The target is DNA-deoxyinosine glycosylase from Eubacteriales.

Target sequence: MKICFFEPVYSSESKILILGTMPSVMSVKNGFYYSHPQNIFWRVMTEVLGEQKAPQSPEEKRNMMLKHDIAIWDVLYSCEIKNSSDASIKKPVANNLELVIKNSKISAVFTTGKTAEKLYNKLCYNKTGIKSINLPSTSPANRGNYNYEQTVEHYKVILNYL

Starting minibinder sequence: SAEELALFFALFYYLYMEVVQESDVKEAIEILREILLEIEDAIEVLREEAEEGEDPDYAARMAERYEALKEIAEERLRELEEELEEEEEEEEEQ

Predicted starting complex, target first:
């Protein structure tokens, strides 16, 4: 059995889509989006959405996104299935974002970090027709550019579309 | 497994380095800082596998390889940080 990039979290009621590029090593190890211990995404979203307590488990994280009509996914997908002696990971392809968009109420797309924005523009924008709104990365690598409070302020823009 | 994580990370590294080449100085610096974080996480996981895992020699070799990739990314980051400082100095002088 092999590692696949994450499936989307969404429902027919989702109003916005938040995209990363692909899972980080630590998110893959920990089994859900933005699960590096020093990633501030879940703290930021908790504050922006007015929740009292940050979700801890993948199920709690999924439920918080669905409660607030937020879809999450990544720009890229790959899945390696090891059925032979020749183990390799397939080159990533863009996710079919239109499938999620057309089966929901999504009217706004957000990209987290510059890599996601650049790849969305290159691989997805021509198909979706929706210009993404870029949000700062919540990765610990980005704390020198944006502290926690600055990141919260930037993420508040999502409330305009909920 | 260590082998699966190493393949996953190699894909990440080369994809992101390609994006760095297509980016302006400020964007490239942001992306390189993400790359360096991911390299350090990957090295940590591989060193754990070298001590406790099923294929410690493979894990140790891949950790060394990723240390080399880390050095390349660090040098690129330093080059870009110097370039950004030069751009900011020129703007102030105008």
């Amino acid at each position: 059995m092999k590692i696949c990039f994450f499936e989307p979290v969404y429902s027919s009621e989702s109003k916005i889509l938040i995209l990363g590029t692909m899972p980080s090593v630590m998110s893959v190890k920990n089994g859900f989006y933005y699960s590096h211990p020093q990633n501030i995404f879940w703290r930021v979203m908790t504050e922006v959405l007015g929740e009292q307590k940050a979700p801890q488990s993948p199920e709690e994280k999924r439920n918080m996104m669905l409660k607030h009509d937020i879809a999450i996914w990544d720009v890229l997908y790959s899945c390696e299935i090891k059925n032979s002696s020749d183990a390799s990971i397939k080159k990533p392809v863009a996710n079919n974002l239109e499938l999620v968009i057309k089966n929901s109420k999504i009217s706004a797309v957000f990209t987290t970090g510059k890599t996601a924005e650049k790849l969305y523009n290159k691989l997805c924008y021509n198909k979706t027709g929706i210009k993404s709104i870029n949000l700062p990365s919540t990765s610990p690598a980005n704390r020198g550019n944006y502290n926690y409070e600055q990141t919260v302020e930037h993420y508040k823009v999502i409330l305009n579309y909920l | 497994s260590a082998e699966e994580l190493a393949l996953f990370f190699a894909l990440f590294y080369y994809l992101y380095m390609e994006v760095v080449q297509e980016s302006d100085v400020k964007e490239a610096i942001e992306i390189l800082r993400e790359i360096l974080l991911e390299i350090e996480d990957a090295i940590e996981v591989l060193r754990e596998e070298a001590e406790e895992g099923e294929d410690p020699d493979y894990a140790a070799r891949m950790a060394e390889r990723y240390e080399a990739l880390k050095e390349i990314a660090e040098e690129r980051l330093r080059e870009l940080e110097e370039e950004l400082e030069e751009e900011e100095e020129e703007e102030e002088e105008q």

Every structure and binding effect described here is a computational prediction, not a measurement.

The first step edits the binder's second helix, and predicted affinity following E38D turns out higher. Glutamate rests against target S24 and hydrogen-bonds to the backbone of target V25. Aspartate does both and also packs against V25, suggesting that the shorter acid fits more snugly. Elsewhere, binder I31 meets target T115, while binder E48 loses its salt bridge to target K29. This variant becomes the reference, the design on which edits are made and judged.

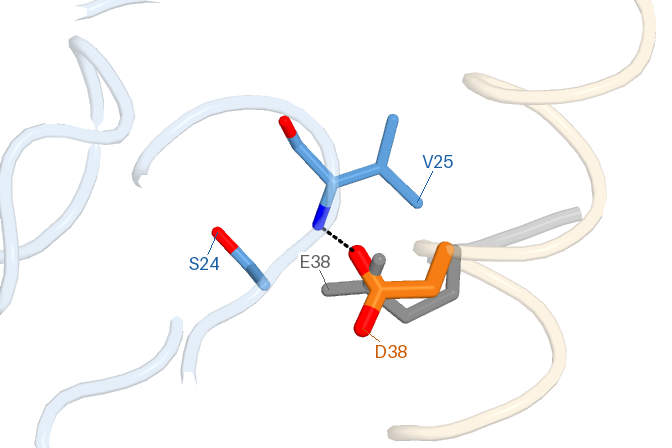
E38D beside target S24 and V25, with the old side chain gray, the new one orange and target residues blue. The close-ups each come from a single predicted structure, whose polar contacts are dashed; a bond that most other predictions lack is treated as absent in the text.

In the E4M+E22D+I31W+L37M variant, predicted recognition is poorer than in the reference. Binder residue 4 trades target M1 for V28, residue 31 stays on target T115, and residue 37 adds target A141. Shortening binder E22 exchanges a salt bridge with target K122 for a backbone hydrogen bond with target K118, which loses contact with binder V19 and S23. Looser packing there may contribute, but no edit is isolated.

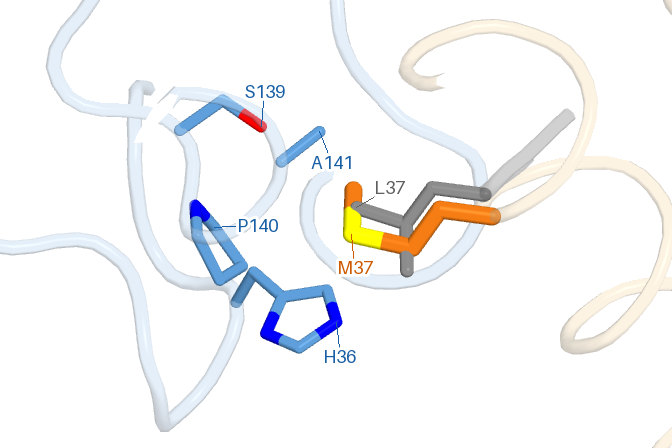
L37M with target H36, S139, P140 and A141.

For F8H, in the first helix, the computed verdict is neutral for binding. Histidine gives up phenylalanine's contacts with target I3, S24 and V28 but hydrogen-bonds to the backbone of target P23. The polar gain may offset the lost packing, and the reference stands.

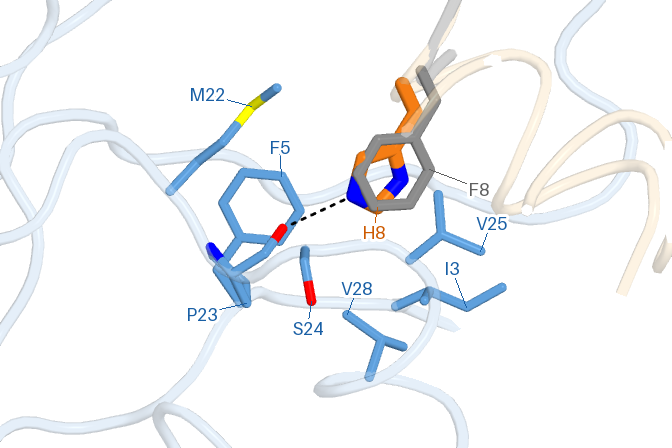
F8H among target F5, M22, P23, V25 and V28.

F8H+E27D+L37M+V45L counts as a predicted winner for binding. Binder H8 again bonds to target P23, and binder D27 preserves the salt bridge to target K118. Methionine extends from target P140 to A141, and leucine lies against target K29, which valine only grazes. Longer nonpolar side chains plausibly help, though the credit belongs to the set. All four edits join E38D in the new reference.

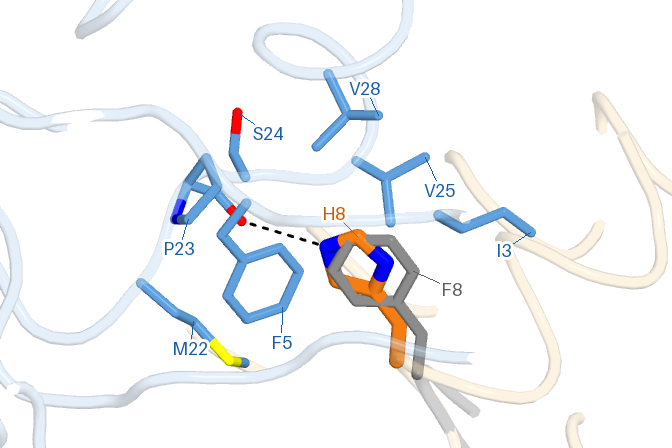
F8H with target I3, F5, P23, V25 and V28.

Variant S23P behaves in the prediction as a compromised binder. Serine, in the loop between the first two helices, touches target K118, whereas proline finds no lasting partner. Binder V19 also leaves target K118 and L119, and binder E22 switches from target K122 to K118. Proline's rigid backbone may disturb the neighboring helix end.

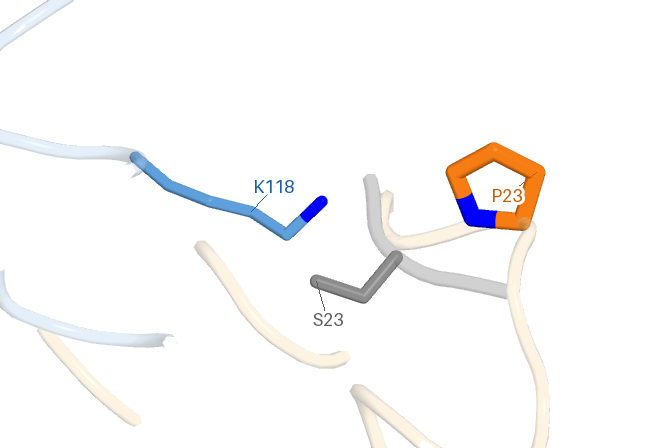
S23P beside target K118.

Predicted affinity following R33T+M37I+D38L+L45Y turns out far lower. The variant cannot be placed reliably on the target, so its contacts are unknown. Leucine lacks the carboxylate that lets binder D38 accept a hydrogen bond from the target backbone, which is one possible cause among these second-helix edits.

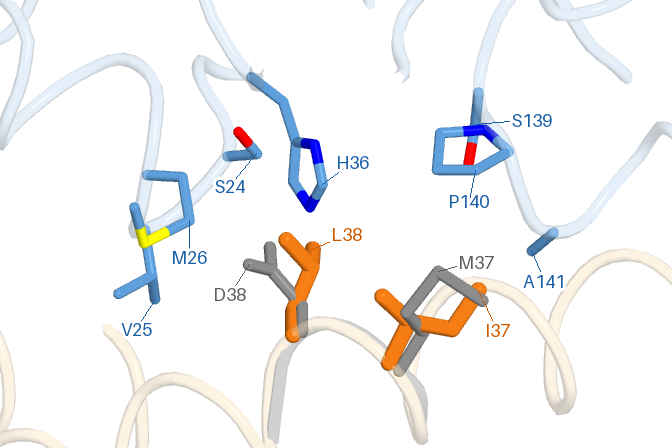
D38L and M37I, laid onto the reference pose, near target S24, V25, P140 and A141.

In the L5K+E30L+R33N+L45I variant, modelled recognition falls below that of the reference. Binder residue 5 loses target V25, residues 30 and 45 now only brush target K114 and K29 respectively, and residue 33 remains marginal. Binder E34 also loses target S139. The decline may reflect several small losses of packing.

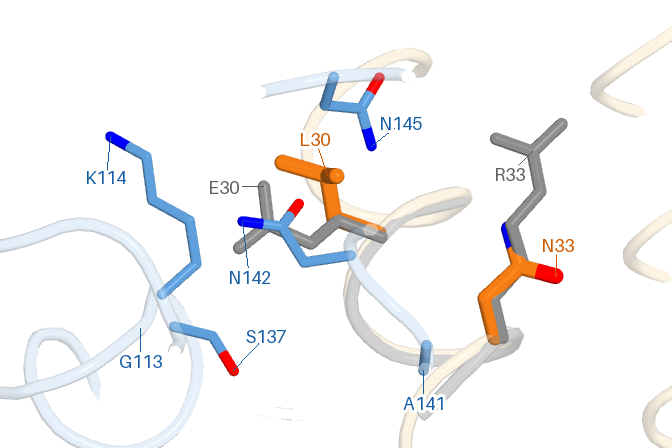
E30L and R33N near target K114, A141, N142 and N145.

The computed verdict on L11M is neutral for binding. Methionine covers target F5, M22 and P92 just as leucine does, so this nonpolar patch appears to accept either similarly sized side chain. The edit is not carried forward.

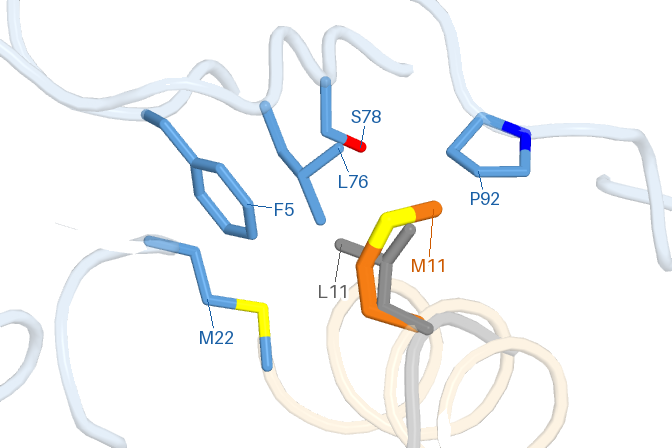
L11M against target F5, M22 and P92.

Y14F+L15Y+I31T+L45V is a predicted loser for binding. Without its hydroxyl, binder residue 14 no longer holds target P92 and L119, and the shortened residue 45 leaves target K29. Binder residue 15 moves from target T115 to a hydrogen bond with the P92 backbone, while binder T31 bonds to target T115 but gives up K114 and K118. The added hydrogen bonds apparently do not repay the lost packing.

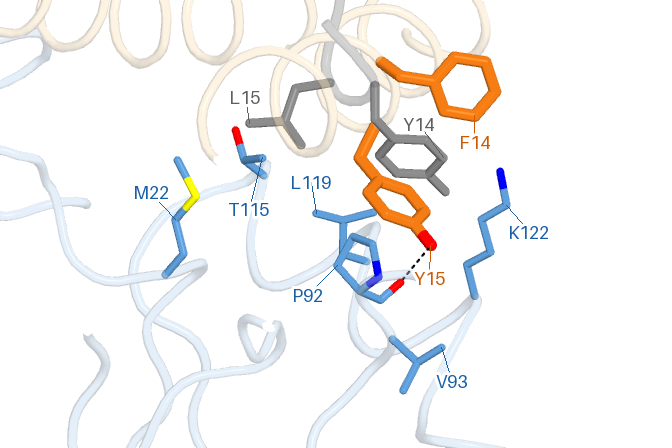
L15Y and Y14F near target P92, T115 and L119.

Variant L15H behaves as a weaker binder in the model. Histidine contacts target P92 instead of T115, and the pose shifts: binder H8, F12 and Y14 lose target V28, V25 and P92 respectively. The same losses accompany tyrosine in the previous step, which suggests that a polar ring here seats the first helix less well than leucine.

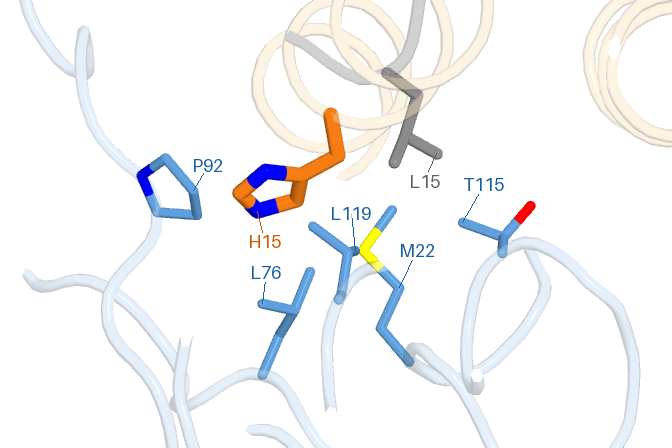
L15H among target M22, P92, T115 and L119.

Computed affinity following E18D+E30F+D41K+L45E turns out much lower, and no dependable pose emerges. In the reference, binder E18 pairs with target K122, binder E30 and L45 lie against target K114 and K29, and binder D41 hydrogen-bonds to target H36. Removing or reversing negative charge near a lysine-rich surface may be costly, but the individual effects cannot be separated.

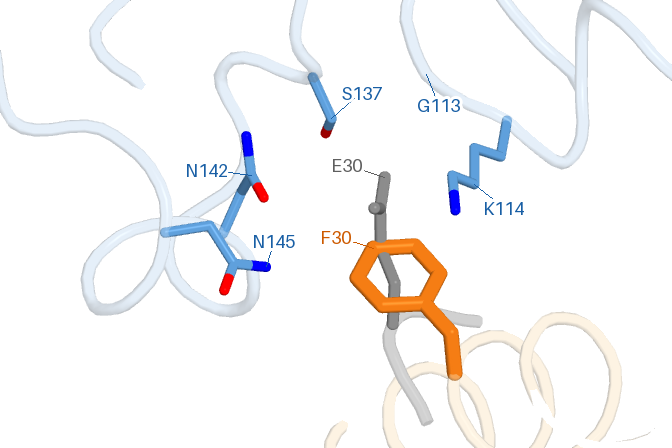
E30F near target K114, S137, N142 and N145.

In the E3Y+L7A+H8Y+D38Y variant, predicted recognition is far poorer than in the reference. Binder Y3 touches target M1, and binder Y8 keeps the bond to target P23. Alanine, however, loses leucine's reach to target F5 and S78, and binder Y38 retains only target S24, forfeiting the bond to V25. Either loss could matter, as could the added aromatic bulk.

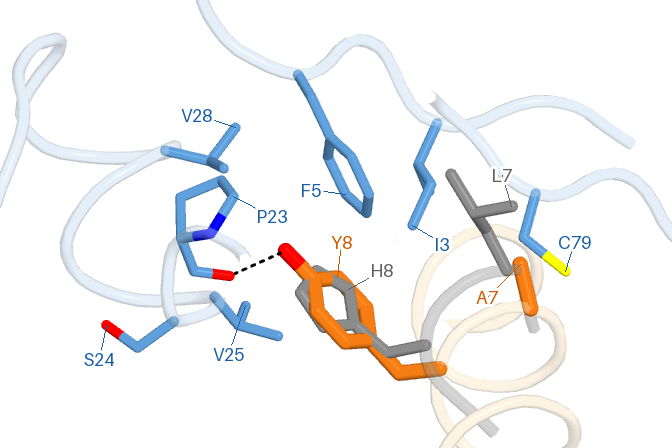
H8Y and L7A with target I3, F5, P23 and V25.

For E22F, the prediction is neutral for binding. The salt bridge to target K122 disappears, and phenylalanine makes no stable contact in its place. That bridge seems dispensable, perhaps because binder E18 pairs with the same lysine. The reference keeps glutamate.

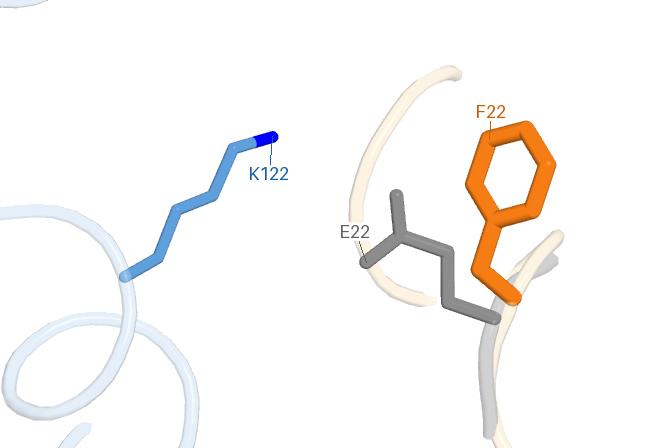
E22F beside target K122.

L11F+L15E+E34P+D41P counts as a heavy loser for predicted binding, with no trustworthy placement on the target. The prolines replace side chains that hydrogen-bond to target S137 and H36, and may disrupt the second helix. A ring at binder position 11 and a charge at 15 could also spoil the packing that the leucines supply.

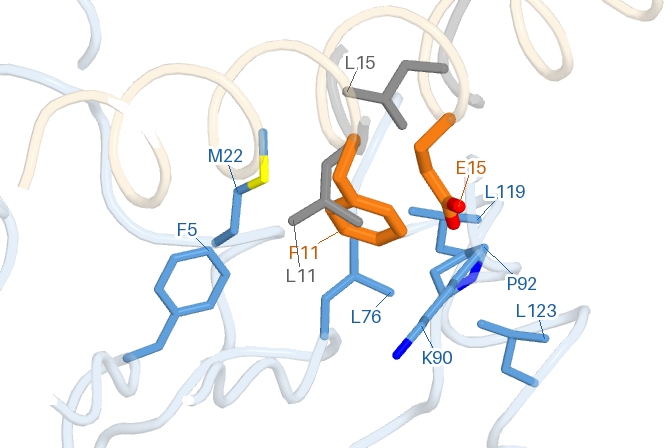
L11F and L15E, laid onto the reference pose, near target F5, M22, P92 and L119.

Variant D38S is predicted to behave as an impaired binder. Serine keeps neither aspartate's packing on target S24 and V25 nor its hydrogen bond to the backbone there. Since aspartate also outperforms glutamate, this site appears to prefer a carboxylate of the proper length, and smallness alone is not enough.

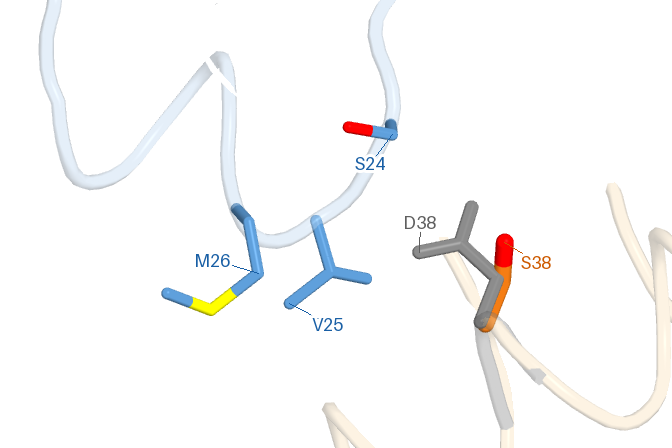
D38S with target S24, V25 and M26.

Expected affinity following E34I turns out essentially unchanged. Isoleucine stays on target S139 but loses glutamate's hydrogen bond to target S137 and its contact with A141. The contacts do not explain why this costs so little, and the reference stands.

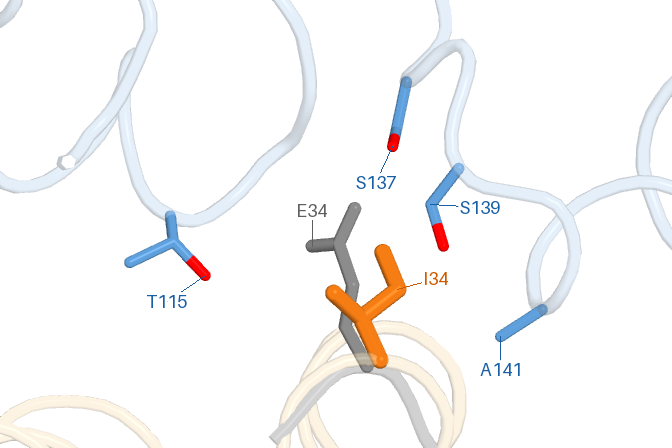
E34I near target T115, S137, S139 and A141.

The best design is the reference established in the fourth step, F8H+E27D+L37M+E38D+V45L. It is predicted to bind far better than the starting design, with a confidently modelled interface.

Final sequence: SAEELALHFALFYYLYMEVVQESDVKDAIEILREILMDIEDAIELLREEAEEGEDPDYAARMAERYEALKEIAEERLRELEEELEEEEEEEEEQ

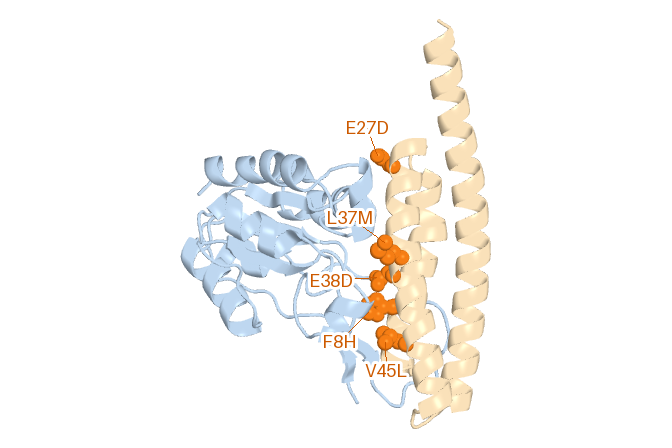
The final complex, with the target pale blue, the binder pale orange and side chains that differ from the start as orange spheres.

The predictions favor a binder whose first helix lays nonpolar side chains across target F5, M22, V25 and P92. Binder L7, F12 and Y14 take part, with leucine or methionine at 11, and histidine or phenylalanine at 8. At binder position 15, facing target T115, leucine is preferred to histidine. On the second helix, the clearest preference is aspartate at 38, bonded to the backbone of target V25. Binder D27, M37 and L45 are supported only as part of a group, while I31 and D41 make contacts whose worth is not tested alone.

Binder positions 22 and 34 each tolerate a hydrophobic replacement, so not every salt bridge or hydrogen bond is essential. The predictions disfavor a polar ring at 15, proline in the loop at 23 and loss of the aspartate at 38. On the weaker evidence of combined edits, they also discourage prolines within the second helix, charge reversal at 41 and trimming the leucines at 7 and 45.